The surface that this nanobody covers is a patch of short helices and loops on a transglycosylase SLT domain-containing protein from Actinomycetes. Alanines, a proline and several aromatic rings give it a nonpolar character, with charged side chains among them. All structures and binding changes described here come from computational prediction, and none has been observed in an experiment.

The target's sequence is MTYTNNLDGWIRESLDIMAKHNIPGTYNGIYRNVIRESSGNPLAINNWDSNAAKGTPSKGLLQVIDPTFAAYHVPGTAFDPYNPVANITAACNYAAARYGSIDNVFGAY

The starting nanobody's sequence is QVQLQESGGGLVQAGGSLRLSCAASAALSSFKAMGWYRQAPGKERAAAAAAYSDGSTSAADSVKGRFTISRDNAKNTVYLQMNSLKPEDTAVYYCAALPIDNFDLAYWGQGTQVTVSS

Folding the sequences together gives this model.
Amino acid sequence: MTYTNNLDGWIRESLDIMAKHNIPGTYNGIYRNVIRESSGNPLAINNWDSNAAKGTPSKGLLQVIDPTFAAYHVPGTAFDPYNPVANITAACNYAAARYGSIDNVFGAY
Amino acid sequence: QVQLQESGGGLVQAGGSLRLSCAASAALSSFKAMGWYRQAPGKERAAAAAAYSDGSTSAADSVKGRFTISRDNAKNTVYLQMNSLKPEDTAVYYCAALPIDNFDLAYWGQGTQVTVSS
């Protein structure tokens, strides 16, 4: 299976991986949150919030802090919060645990 | 409140080994994950390795095959065995833990310095 190397392709690849791991979420739910969190920039980092003051800035497409990324990392993806697919899948795995699904997230999380 | 205490850092020659320890004030079963993070001068803190309650581990590509993370539940301690050390591994190493019952709070140690001389 080949995916485009852009936001659309990263989301579609993430959805396929999520399905294999029984992680809920839809394309639109992921897209909406990616645009809010990083404007689609996989290298985004937030050095201005309380997480950054603790030495744990939010990173990547869905702005995940390092300990959360590690805890919810989905096997088969890179262990790198700036990797688009790894970031999306970990964030969705976290959102499943905390909120039931990434589709239930409408603000900063 | 959980406290994490790192130890085992120091100065070592390239090619050498060190074992870092992270002692937790709570049972390791209370954490979804524990891990080691490092921050080199002028760089952001980044994950090196993580261990999970199911016995699996993850490691950054830059340390795979050289660093091994392990747990001793009886001592509430997580270890990082660092082999084949390179000058690029010079950093402050931090232990962190994410509790099962708190999605918003990670616990961090104070850090331990590792310096690898060429």

Numbering runs sequentially along each chain and follows no antibody scheme. Candidates are made from the best design so far, the template, and compared with it.

At the start, the binder's CDR1 residues K32 and A33 rest on target A71, with K32 also reaching Y72. In CDR2, Y52 lies against target A70 and A71, and S58 against F79. In CDR3, L98 meets target A71, A106 meets P67, F103 sits among Y72, Y94, A97 and R98, and D104 forms a salt bridge with that arginine. The framework takes part too: Y37 touches target D66, A47 touches F79, W108 covers T56 and P67, and E44 and R45 engage the loop residues G55, K59 and Y82.

The candidate Y52W ranks far worse than the starting design. The binder's tyrosine lies over target A70 and A71 and donates a hydrogen bond to the A70 backbone. With tryptophan, the model cannot place the nanobody reliably, so there are no new contacts to read. The wider, rigid indole may be unable to offer its donor from the same spot.

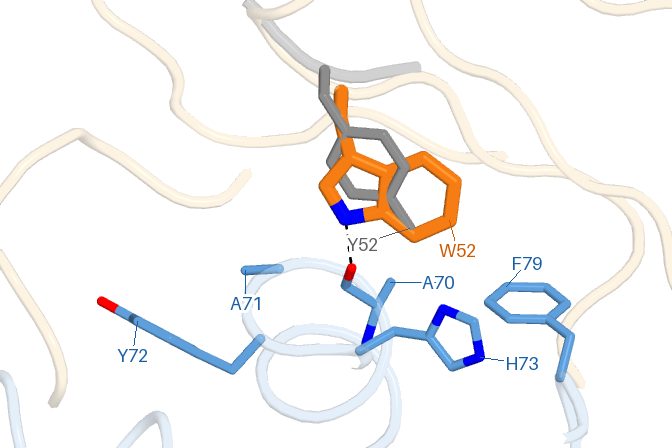
Y52W beside target A70, A71, Y72, H73 and F79, with the old side chain in gray, the new one in orange and target residues in blue. These views use one predicted model apiece and draw its polar contacts as dashes; a bond that most other predictions lack is treated as absent in the text.

F103M + L105F, both in CDR3, gives a large predicted loss. The ring of binder F103 lies against target Y72, Y94, A97 and R98, whereas L105 has no lasting contact, and the mutant has no dependable binding position. Trading a flat ring for flexible methionine is a plausible cause, but the added bulk at 105 could also matter.

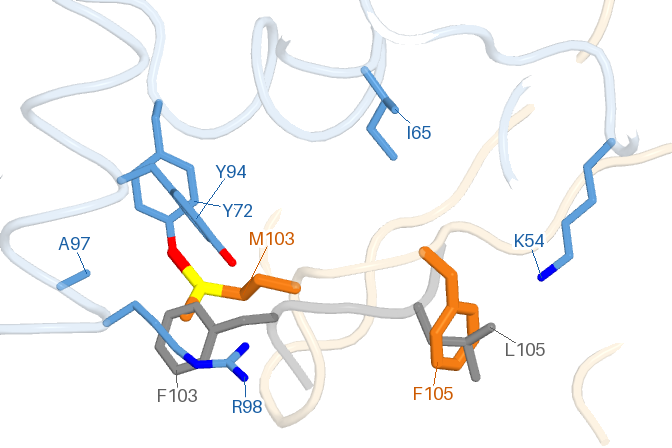
F103M + L105F with target K54, I65, Y72, Y94, A97 and R98.

A106D ranks better and becomes the template. In this CDR3 position, alanine only touches target P67. Aspartate keeps that contact and adds a salt bridge to target K54, which probably explains the gain. The interface also adjusts: binder F103 loses target Y72, and binder L98 leaves A71 and now rests on P67.

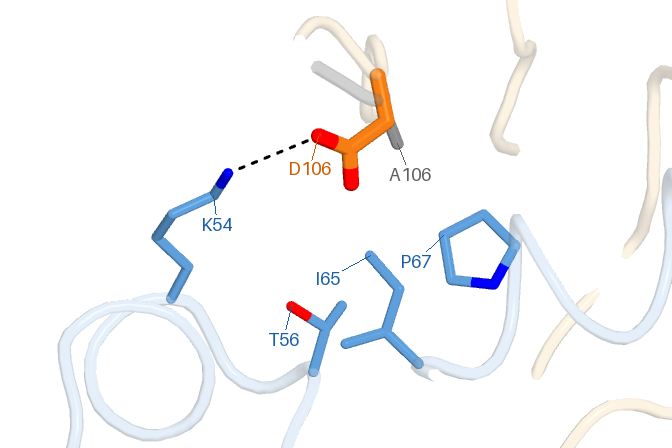
A106D with target K54, T56, I65 and P67.

With S58G, the modelled interaction gets much weaker. The binder's serine sits against target F79, and without it the complex becomes uncertain. Glycine removes the side chain and gives the backbone more freedom, so it may both take away a contact and loosen CDR2.

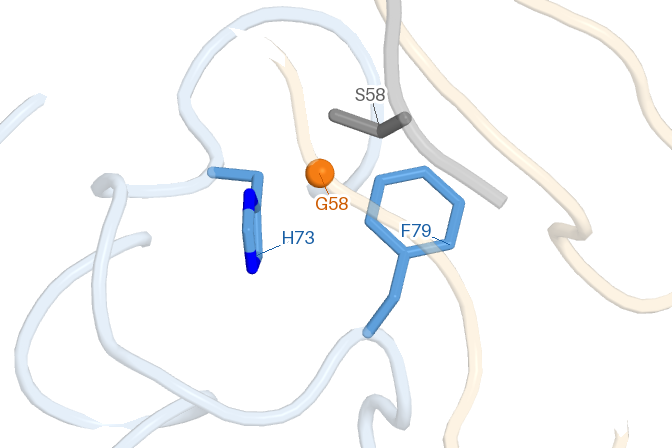
S58G with target H73 and F79.

F103P ranks far lower, and no trustworthy arrangement of the two proteins emerges. Here the binder's phenylalanine is changed alone, so the loss belongs to this position. Proline cannot span target Y94, A97 and R98 as the aromatic ring does, and it also constrains the CDR3 backbone. Either effect could be responsible.

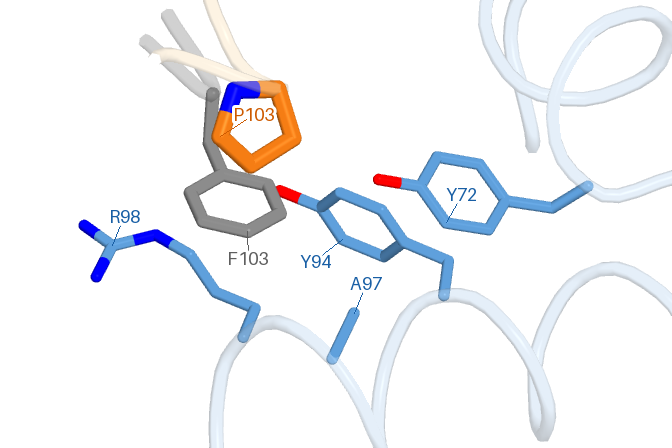
F103P with target Y72, Y94, A97 and R98.

For K32A + F103R, the result is a large predicted loss. Alanine removes the long binder side chain that leans on target A71 and Y72, while arginine brings a positive charge to a largely nonpolar site beside target R98. Both seem unfavorable, but the model finds no settled complex and their effects cannot be separated.

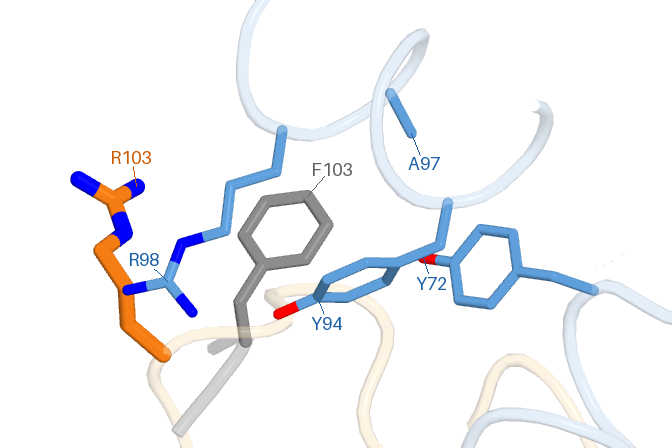
F103R, laid onto the earlier design's pose, with target Y72, Y94, A97 and R98.

The CDR3 pair L98V + F103N ranks far worse, again leaving the nanobody's placement unresolved. Valine is shorter than the leucine that reaches target P67. Asparagine is small and polar, with little surface to replace the ring against target Y94, A97 and R98. Lost nonpolar contact at either site is a reasonable inference.

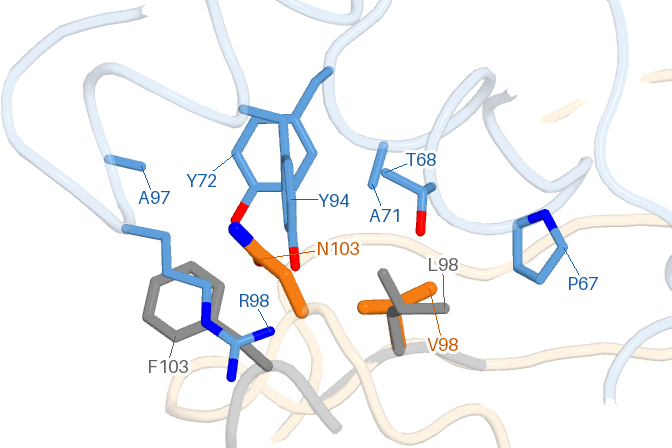
L98V + F103N, laid onto the earlier design's pose, with target P67, T68, A71, Y72, Y94, A97 and R98.

K32W + F103L makes the modelled interaction much weaker, with no reliable structure to inspect. Leucine keeps binder position 103 hydrophobic but lacks the flat face of phenylalanine. It is tempting to conclude that the site needs a ring, yet tryptophan at 32 might equally crowd target A71 and Y72.

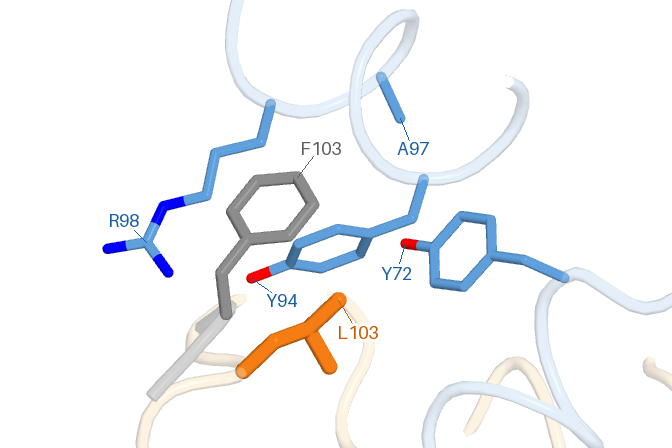
F103L, laid onto the earlier design's pose, with target Y72, Y94, A97 and R98.

D104Y ranks far below the template. The binder's aspartate pairs with target R98, the same arginine that its neighbor F103 rests against. Tyrosine is neutral and much larger, and the model no longer docks the nanobody with any certainty. This suggests that the salt bridge helps anchor CDR3, although the extra bulk may contribute to the loss.

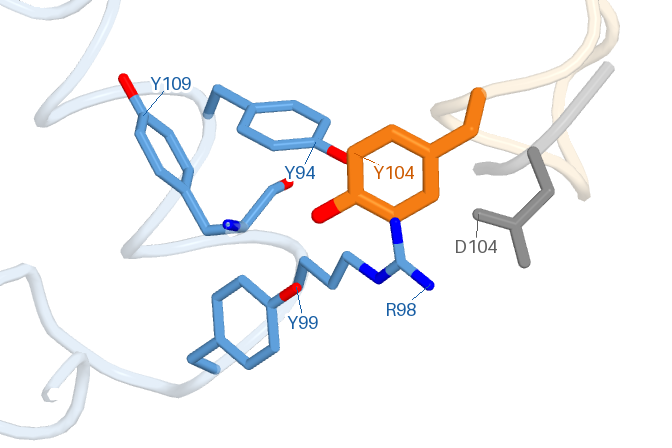
D104Y, laid onto the earlier design's pose, with target Y94, R98, Y99 and Y109.

A59M leaves the ranking essentially unchanged and is not kept. This CDR2 position only grazes target F79, whether it holds alanine or methionine. Elsewhere, binder S58 gains a hydrogen bond to target H73 and binder R45 loses its contact with G55. The longer side chain appears to find little of use at the rim of the interface.

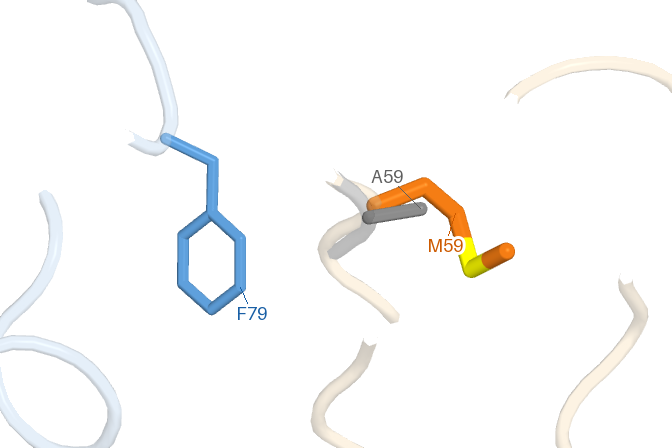
A59M with target F79.

Y52R brings a predicted gain and joins A106D in the template. Arginine preserves the hydrogen bond to the target's A70 backbone and the contact with A71, though it no longer lies against A70 itself. Binder S58 gains a hydrogen bond to target H73, while K32 loses A71. A flexible donor may suit a backbone carbonyl better than a rigid ring does. The H73 bond is unlikely to be the whole explanation, since it also appears with A59M, where it brings no gain.

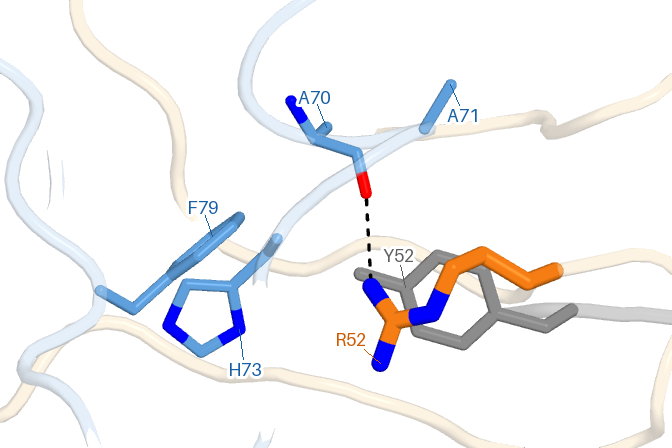
Y52R with target A70, A71, H73 and F79.

The CDR2 candidate A50W + R52Q ranks far lower and yields no well-defined complex. Binder A50 sits just within reach of target A70 and F79, a gap that may be too tight for tryptophan. Glutamine can donate hydrogen bonds but is shorter than arginine and could fall short of the A70 backbone. Either mutation might account for the result.

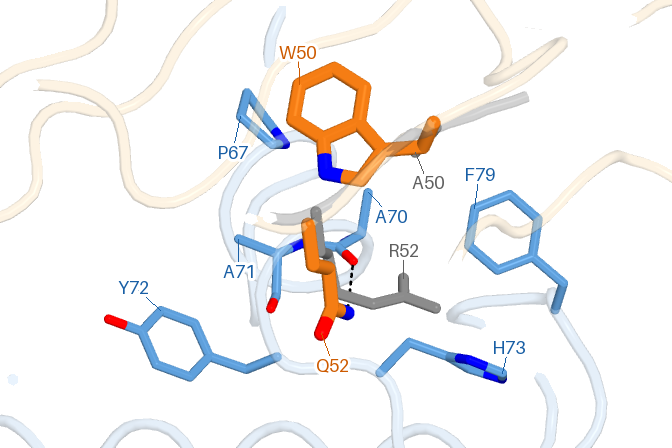
A50W + R52Q with target P67, A70, A71, Y72, H73 and F79.

S58K ranks worse, even though its local contacts look richer. Like serine, lysine hydrogen bonds to target H73 and touches F79, and it also lies along H73. However, binder R52 swaps the target's A70 backbone for those of A71 and H73, and binder D106 loses P67. The longer side chain seems to shift the fit, which shows why a mutation must be judged across the whole interface.

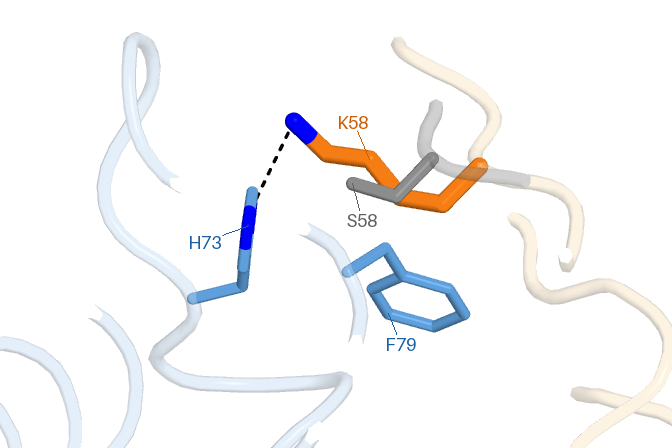
S58K with target H73 and F79.

With A59E + D106I, the modelled interaction gets stronger, and both mutations enter the template. Glutamate at binder position 59 still only brushes target F79. Isoleucine gives up the salt bridge to target K54 but nestles against I65 as well as P67. In the framework, Y37 now reaches target P67, and E44 adds close contact with target K59. The contacts point to hydrophobic packing at 106 as the likelier cause, but neither mutation is tested alone.

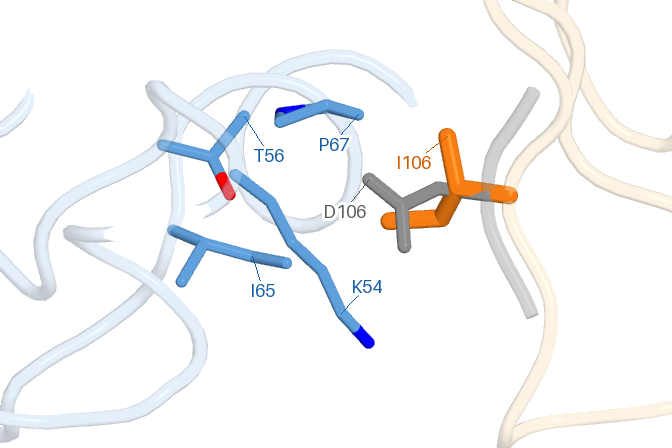
D106I with target K54, T56, I65 and P67.

R52P + F103Y is a predicted loss. Proline cannot donate the hydrogen bond to the target's A70 backbone and hardly reaches A70 or A71, and binder S58 loses its bond to H73. Tyrosine at 103 keeps the contacts with target Y94, A97 and R98 and adds a hydrogen bond to the A97 backbone. The damage therefore seems to lie in CDR2, though the value of the tyrosine by itself remains unknown.

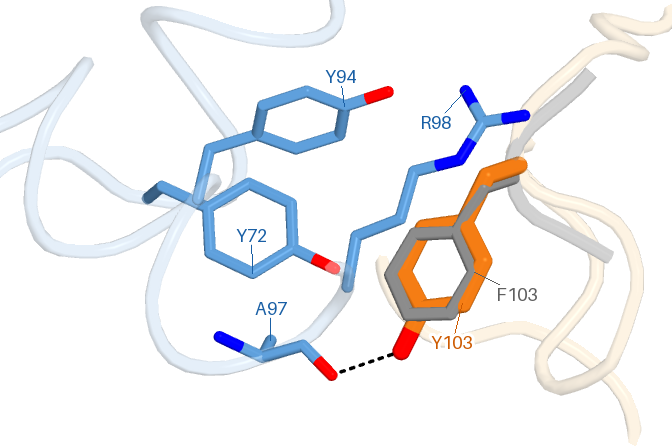
F103Y with target Y72, Y94, A97 and R98.

K32P ranks far worse. The binder's lysine rests against target Y72, whereas proline makes no persistent contact, and a new touch between binder A50 and target A70 does not compensate. Lysine's long hydrocarbon stem probably suits the tyrosine ring, and proline may also distort CDR1.

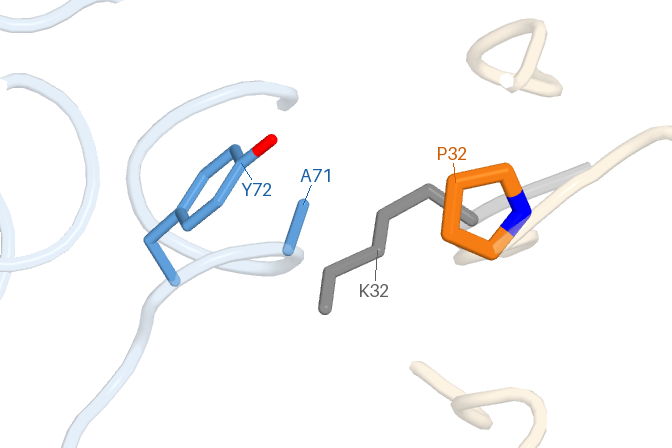
K32P with target A71 and Y72.

The best design overall is the template carrying Y52R + A59E + A106I. It ranks far better than the start, and its interface is predicted with confidence.

Its sequence is QVQLQESGGGLVQAGGSLRLSCAASAALSSFKAMGWYRQAPGKERAAAAAARSDGSTSEADSVKGRFTISRDNAKNTVYLQMNSLKPEDTAVYYCAALPIDNFDLIYWGQGTQVTVSS

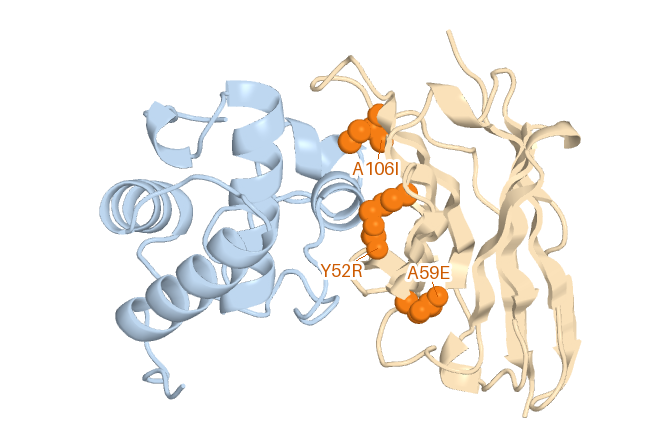
The whole final complex, with the target in pale blue, the binder in pale orange and the side chains that differ from the start as orange spheres.

Against this target, the predictions favor an aromatic ring at binder position 103, lying on target Y94, A97 and R98, with aspartate at 104 to pair with the arginine. Phenylalanine is the best-supported choice, and tyrosine keeps its contacts. Position 52 needs a donor that can reach the target's A70 backbone, with arginine preferred to tyrosine. Serine at 58 suits target H73 and F79, and lysine at 32 suits Y72. At 106, aspartate can engage target K54, but the top-ranked design uses isoleucine against I65 and P67. Position 59 appears tolerant. Framework residues Y37, E44, R45, A47 and W108 supply much of the remaining interface, though no candidate tests them.

The predictions argue against proline at binder positions 32 and 103, tryptophan at 52, glycine or lysine at 58, and tyrosine at 104. They also caution against nonaromatic residues at 103, proline or glutamine at 52, and tryptophan at 32 or 50, although that evidence comes mostly from paired mutations and is less certain.